Student: What chemical problem does this site on the bacterial nucleoid-associated protein GTN53_24590 pose for an antibody Fv?

Target: MAKMPNMNQIMKMAQDMSRKMEEQMDAIEVEGNAGGGMVKVTMNGHKNVLGVEISKEVVDPEDIEMLQDLVTAAVNDALAKVDEQMKDSVGLPGGLPGMPDGFPFPGM

Starting design: VH: EVQLVESGGGLVQPGGSLRLSCAASGFNSKRYILHWVRQAPGKGLEWVASILASTLKTSYADSVKGRFTISADTSKNTAYLQMNSLRAEDTAVYYCARLDLPVGGHIYDRFYWGQGTLVTVSS VL: DIQMTQSPSSLSASVGDRVTITCRASQSTSGDVAWYQQKPGKAPKLLIYSTSRLESGVPSRFSGSRSGTDFTLTISSLQPEDFATYYCQQDEKLPLTFGQGTKVEIK

A model of the two together, with the target as the first chain:
Amino acid sequence: MAKMPNMNQIMKMAQDMSRKMEEQMDAIEVEGNAGGGMVKVTMNGHKNVLGVEISKEVVDPEDIEMLQDLVTAAVNDALAKVDEQMKDSVGLPGGLPGMPDGFPFPGM
Amino acid sequence: EVQLVESGGGLVQPGGSLRLSCAASGFNSKRYILHWVRQAPGKGLEWVASILASTLKTSYADSVKGRFTISADTSKNTAYLQMNSLRAEDTAVYYCARLDLPVGGHIYDRFYWGQGTLVTVSS
Amino acid sequence: DIQMTQSPSSLSASVGDRVTITCRASQSTSGDVAWYQQKPGKAPKLLIYSTSRLESGVPSRFSGSRSGTDFTLTISSLQPEDFATYYCQQDEKLPLTFGQGTKVEIK
């Protein structure tokens, strides 16, 4: 009678870890900011833009490039914040429960 | 390197007027927000007024609204604060602080500050 | 308006101590804060921008963080030159608002 409980347990742990990773990415929400808050971009851990807020003060038909630059900067700020939060989440010490101590988890 | 220099402070009686200047050097953008921030002796920092240089839109603290006027001359890289009907509680060091708006997708807001000019309103 | 409530208003600490200063924002917005150091007779000096970003030339013993509406400036090992008053600033909305300051005294 074959006892393969370690392989089945490893597969379930891998599925649980993948689901928790997706939940962490979904739960990450940041706000990119430009021009002292005149443009704000909300973004999740998947780097999907969830919303854009634009102050009326920077909406000028004679200077559309100002608005374009502000939106670009706010998106880039949000992207940087997602990257920073992803490093912190993956870099937690101790690894996942039930995984071997030698399993490389963050920074690799 | 960039620099902001305030001038125009001095001693004035209540009800008097002063005009402060904030001269900028080393900055190349006409897209900026210029703020005036003041600090009464021994007190914290208090925002006074702002101007978005490209649109000339202004905002004022309630304590100065109707008495102070912020303006900017972008051709001279200089902003101004006209202060009328001065009161003793306006006594402070006045700083200008400048935020350049991003060009080409630069991603972090950063304020630059001048060294301040003292305004004393006293009988 | 977003009010920034800074604590403590003053503290005394020894060289080498870890110092923590907190600003609490009155609204649960997701905006950023800046931290300034001010010495007597001088303009405010930027230490931290965008909540956690260290300004160029500022020692790495300074750090900034956020938890909800609480923003924190930490000095990991206080040095004699760190005697100053510290301010937080939100720039999310006008009016710009500042914490009331924390005076750090070195014993």

Tutor: The binder must cover a largely helical, acidic surface interrupted by nonpolar side chains and a glycine loop, and burying charges without partners is costly. All structures here are modelled, so every binding effect is a prediction rather than a measurement. Numbering is sequential along each chain, and the reference is the best design so far.

Student: How would heavy L101M, P102V and I107V with light S30Y change the interaction?

Tutor: They are predicted to weaken it greatly. In the reference, heavy Leu101 and Pro102 cover target Gly35, Met66, Leu70 and Ala73, heavy Ile107 meets target Asp77, and light Ser30 grazes target Glu31. The mutant cannot be placed reliably, so its contacts offer no explanation.

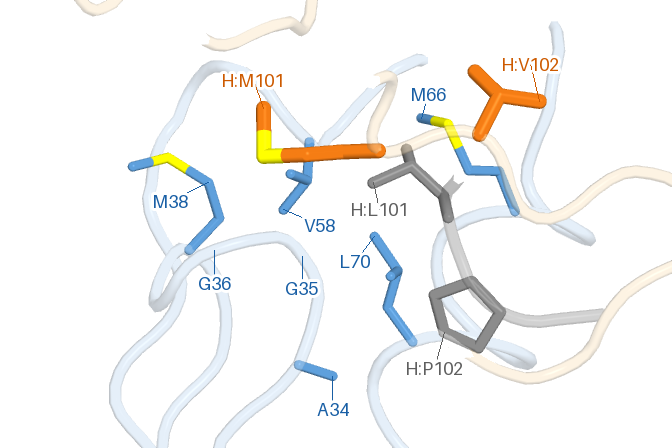
Heavy L101M and P102V near target Gly35, Met66 and Leu70, with old side chains gray, new ones orange and target residues blue. Dashes in these pictures mark polar contacts in a single prediction; some don't hold up in repeat predictions, and the text doesn't count them.

Student: Claim: heavy S54R and L99E with light D32Y and D91E make a better binder. Agree or disagree?

Tutor: Disagree; predicted binding is worse. Heavy Arg54 gains a salt bridge to target Asp63, and light Tyr32 trades one with target Lys81 for a hydrogen bond to Asp77. However, heavy Glu99 and light Glu91 lose touch with the target's glycine loop, and the binder shifts. That loop may suit these carboxylates poorly.

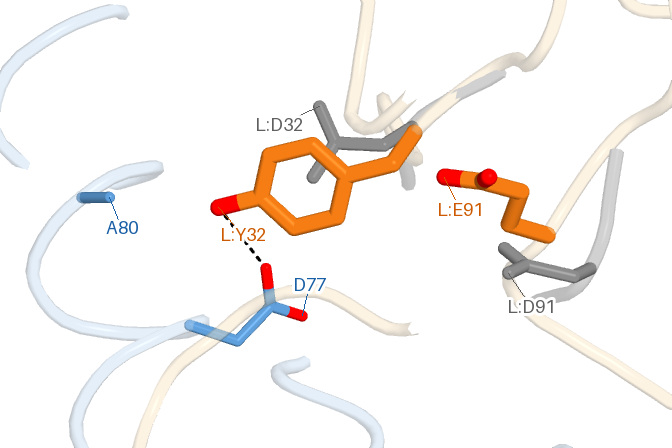
Light D32Y and D91E with target Asp77 and Ala80, the old binder overlaid on the new pose.

Student: Assume heavy L101F is introduced. Is binding predicted to drop?

Tutor: No, it's predicted to rise, and this mutant becomes the reference. Like the leucine, heavy Phe101 lies against target Gly35, Met66 and Leu70. Its larger, flat ring probably fills this nonpolar patch better, although a few contacts elsewhere lapse.

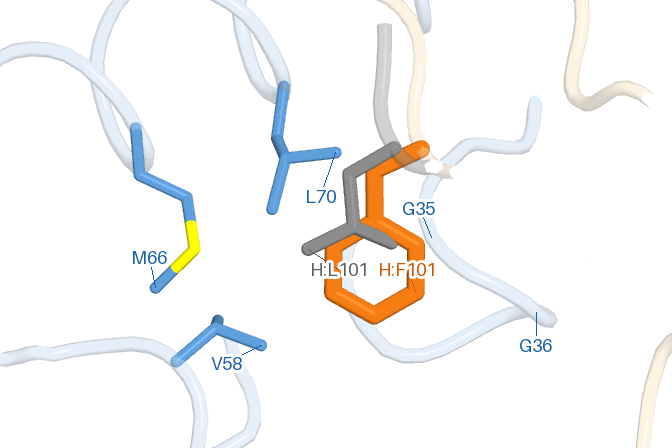
Heavy L101F among target Gly35, Val58, Met66 and Leu70.

Student: Is heavy T55N with light E92D an upgrade?

Tutor: Yes, a predicted upgrade, and both edits carry forward. Heavy Asn55 hydrogen-bonds to the backbone of target Glu57, which the threonine only brushes. Light Asp92 gives up packing against target Asn33 and stays near the like-charged Glu31. The new bond may help, but neither edit is tested alone.

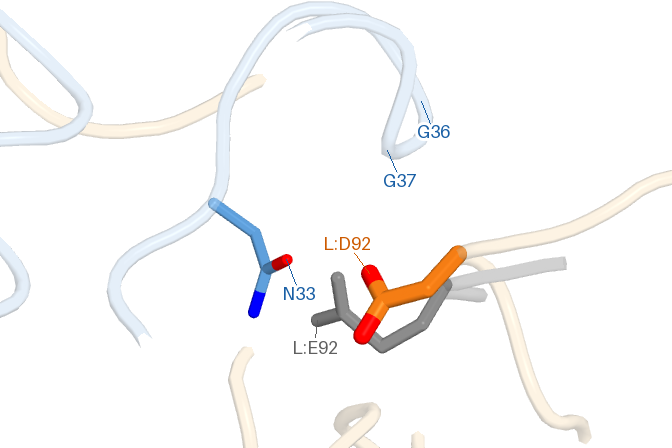
Light E92D beside target Asn33, Gly36 and Gly37.

Student: Estimate whether light R53D improves, impairs or maintains binding.

Tutor: It is expected to impair it. Light Arg53 forms a salt bridge with target Glu84, whereas the aspartate finds no lasting partner. Reversing the charge probably replaces attraction with repulsion from the acidic surface.

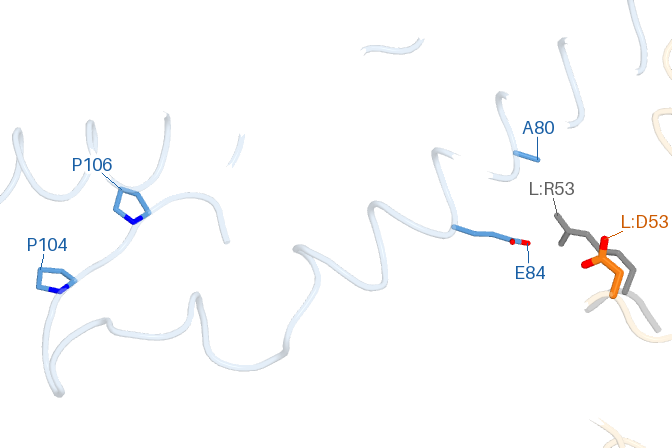
Light R53D with target Ala80 and Glu84.

Student: How would heavy S54T, F101L and Y108E with light D92H change the interaction?

Tutor: They are predicted to weaken it. Heavy Leu101 loses the ring's contacts with target Val58 and Leu70, and heavy Arg31 loses its bridges to target Asp63 and Glu65. Heavy Thr54 still meets target Met66, heavy Glu108 has no steady partner, and light His92 gains target Lys40. Removing the ring plausibly contributes, given its earlier benefit alone.

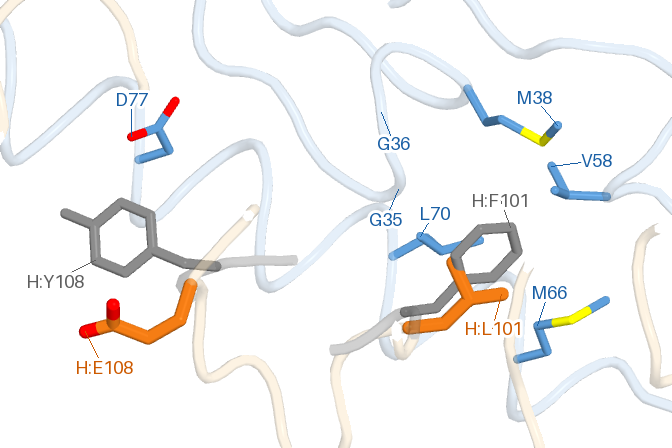
Heavy F101L and Y108E with target Val58, Met66, Leu70 and Asp77.

Student: Claim: heavy S54K beats the reference. Agree or disagree?

Tutor: Disagree; computed binding is about equal, so the reference stands. The lysine keeps the serine's contact with target Met66 and adds a salt bridge to Asp63. Meanwhile, heavy Asn55 loses its hydrogen bond to target Glu57, which may offset the gain.

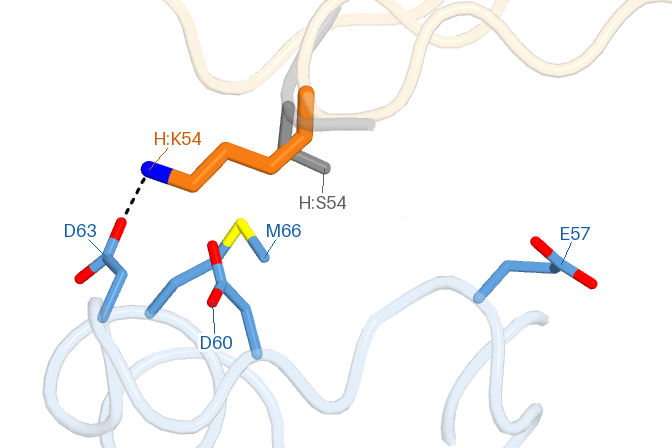
Heavy S54K near target Glu57, Asp60, Asp63 and Met66.

Student: Assume heavy R31N, S54N and Y108G with light G31N. Is binding predicted to drop?

Tutor: Yes, it's predicted to drop. Heavy Arg31 pairs with target Asp63, Glu65 and Asp69, while the asparagine retains only the contact with Met66. Heavy Asn54 still touches that methionine, and the other two edits remove only glancing contacts. The lost salt bridges are the likeliest cause.

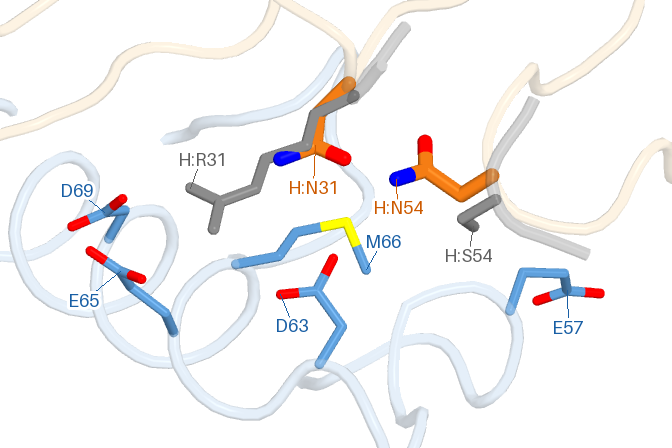
Heavy R31N and S54N with target Asp63, Glu65, Met66 and Asp69.

Student: Are heavy R31Y, L34M and I107L with light D92S an upgrade?

Tutor: No, they are a predicted sideways move and aren't kept. Heavy Tyr31 loses the arginine's salt bridges but hydrogen-bonds to target Asp63 and rests against it and Met66. Heavy Met34 stays off the target, heavy Leu107 loosens its contact, and light Ser92 removes a negative charge near target Glu31. That relief, plus a new bridge from light Arg53 to target Asp77, may compensate.

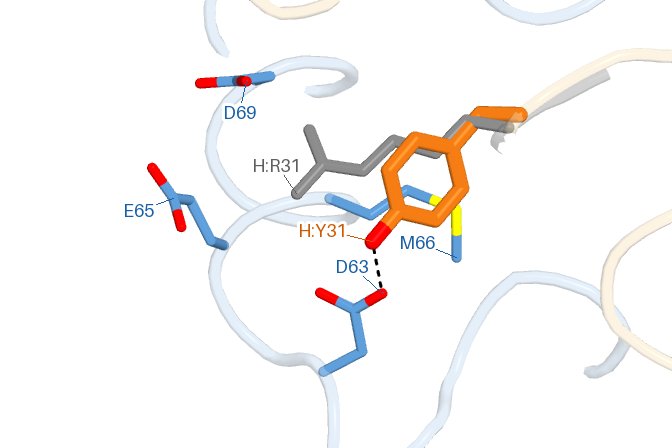
Heavy R31Y beside target Asp63, Glu65, Met66 and Asp69.

Student: Estimate whether heavy H106N improves, impairs or maintains binding.

Tutor: It is expected to maintain it, leaving the reference unchanged. Both histidine and asparagine merely skim target Ala73, so little seems to depend on the choice.

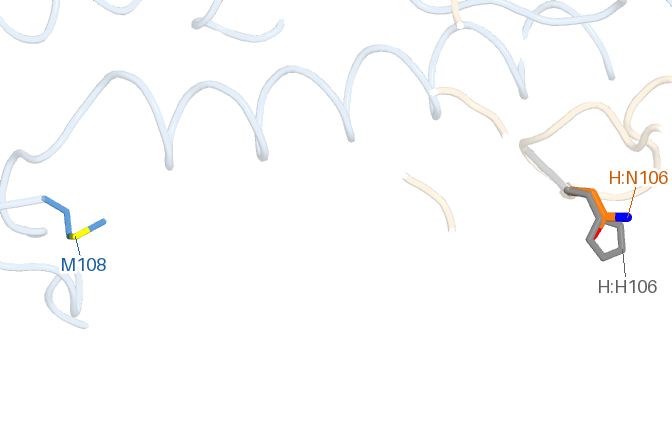
Heavy H106N with target Met108.

Student: How would heavy S54K, V103T and G104R with light K93E change the interaction?

Tutor: They are predicted to strengthen it, giving a new reference. Heavy Lys54 adds bridges to target Asp60 and Asp63, and heavy Arg104 pairs with target Asp69, which the glycine hardly reaches. Heavy Thr103 and light Glu93 remain peripheral. Added charge pairing plausibly helps, but since S54K alone is level, the gain appears to need at least one companion edit.

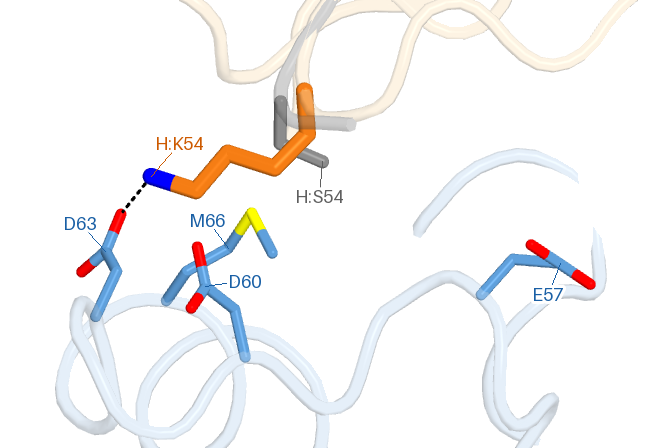
Heavy S54K among target Glu57, Asp60, Asp63 and Met66.

Student: Claim: light D32N makes a better binder. Agree or disagree?

Tutor: Disagree; it's predicted to be about equal and isn't adopted. The asparagine keeps the hydrogen bond to target Asn33. It sheds both the repulsion from target Asp77 and the salt bridge to Lys81, changes that may cancel.

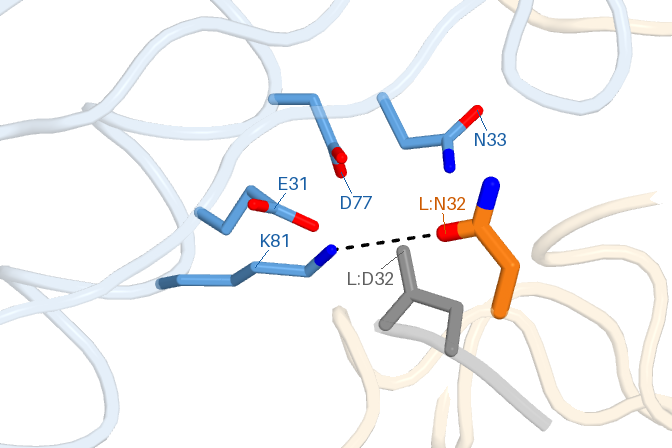
Light D32N near target Asn33, Asp77 and Lys81.

Student: Assume heavy I107L with light T29S, G31L and D32N. Is binding predicted to drop?

Tutor: No, it's predicted to rise, and this mutant takes over as the reference. Light Asn32 now hydrogen-bonds to target Asp77, replacing a like-charge encounter, while unchanged light Ser30 gains hydrogen bonds with target Glu31 and Lys81. The other edited residues touch the target only lightly. The light-chain loop may settle better, though D32N alone does not deliver this gain.

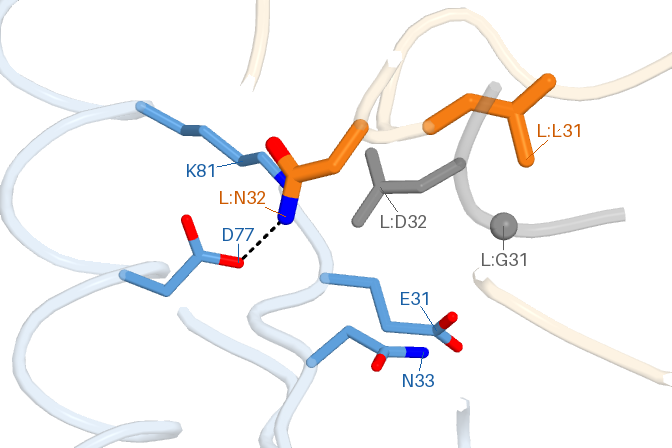
Light D32N and G31L with target Glu31, Asn33, Asp77 and Lys81.

Student: Is heavy L99W with light S30I, L31Y and N32S an upgrade?

Tutor: No, it's a predicted downgrade. Light Ile30 loses the serine's hydrogen bonds, and light Ser32 loses the bond to target Asp77. Light Tyr31 gains packing against target Val30 and Glu31, while the contact at heavy position 99 moves from target Gly35 to Gly36. The added bulk apparently fails to repay the lost polar contacts.

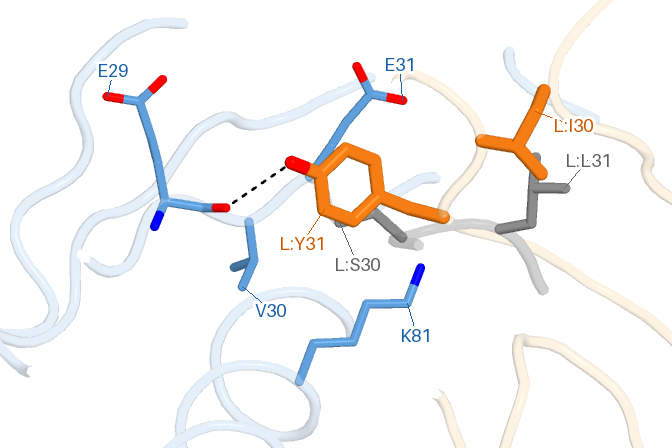
Light L31Y and S30I near target Val30, Glu31 and Lys81.

Student: Estimate whether heavy R31Y with light E55D, D91S and D92S improves, impairs or maintains binding.

Tutor: It is expected to impair it. Heavy Tyr31 again exchanges salt bridges for a hydrogen bond to target Asp63. Light Asp55 stays off the target, light Ser91 remains marginal, and light Ser92 adds a backbone bond to target Gly37. Losing the arginine may hurt, but an earlier mutant containing R31Y holds level, so context seems to matter.

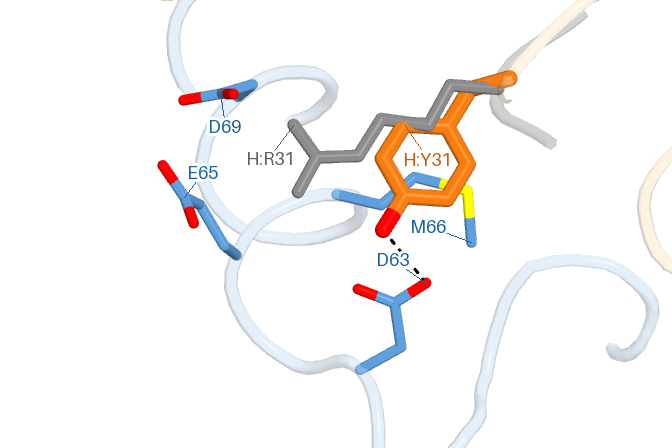
Heavy R31Y with target Asp63, Glu65, Met66 and Asp69.

Student: Which design is best overall?

Tutor: The one carrying heavy S54K, T55N, L101F, V103T, G104R and I107L with light T29S, G31L, D32N, E92D and K93E. It is predicted to bind far better than the start, with a confidently modelled interface.

Final design: VH: EVQLVESGGGLVQPGGSLRLSCAASGFNSKRYILHWVRQAPGKGLEWVASILAKNLKTSYADSVKGRFTISADTSKNTAYLQMNSLRAEDTAVYYCARLDFPTRGHLYDRFYWGQGTLVTVSS VL: DIQMTQSPSSLSASVGDRVTITCRASQSSSLNVAWYQQKPGKAPKLLIYSTSRLESGVPSRFSGSRSGTDFTLTISSLQPEDFATYYCQQDDELPLTFGQGTKVEIK

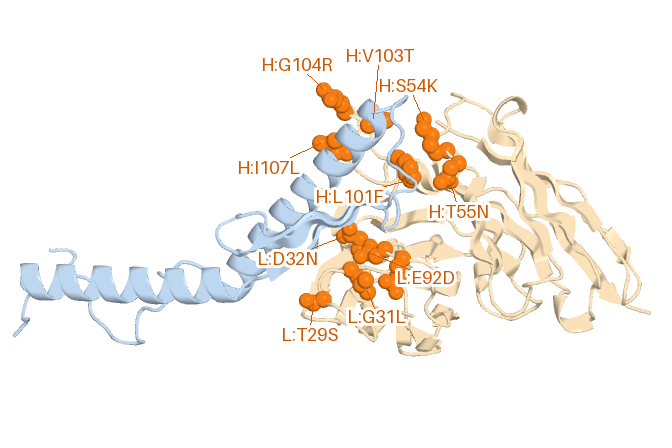
The final complex, with the target pale blue, the binder pale orange and side chains differing from the start as orange spheres.

Student: So what does this target want from a binder?

Tutor: The predictions favor phenylalanine at heavy 101, over target Gly35, Val58, Met66 and Leu70, which is the only gain traced to a single edit. Around it they favor positive side chains, heavy Arg31, Lys54 and Arg104, facing target Asp60, Asp63, Glu65 and Asp69. Heavy Leu99 lies against the target's glycine loop, and heavy Asp109 hydrogen-bonds to that loop's backbone.

On the light chain, they favor small, neutral hydrogen-bonding residues, Ser30 and Asn32, where target Glu31, Asp77 and Lys81 mix charges. They argue against aspartate at light 53 and, less certainly because those edits come in groups, against removing heavy Arg31, placing glutamate or tryptophan at heavy 99, or enlarging light Ser30. An extra salt bridge alone does not guarantee better predicted binding, so weigh each new contact against those lost elsewhere.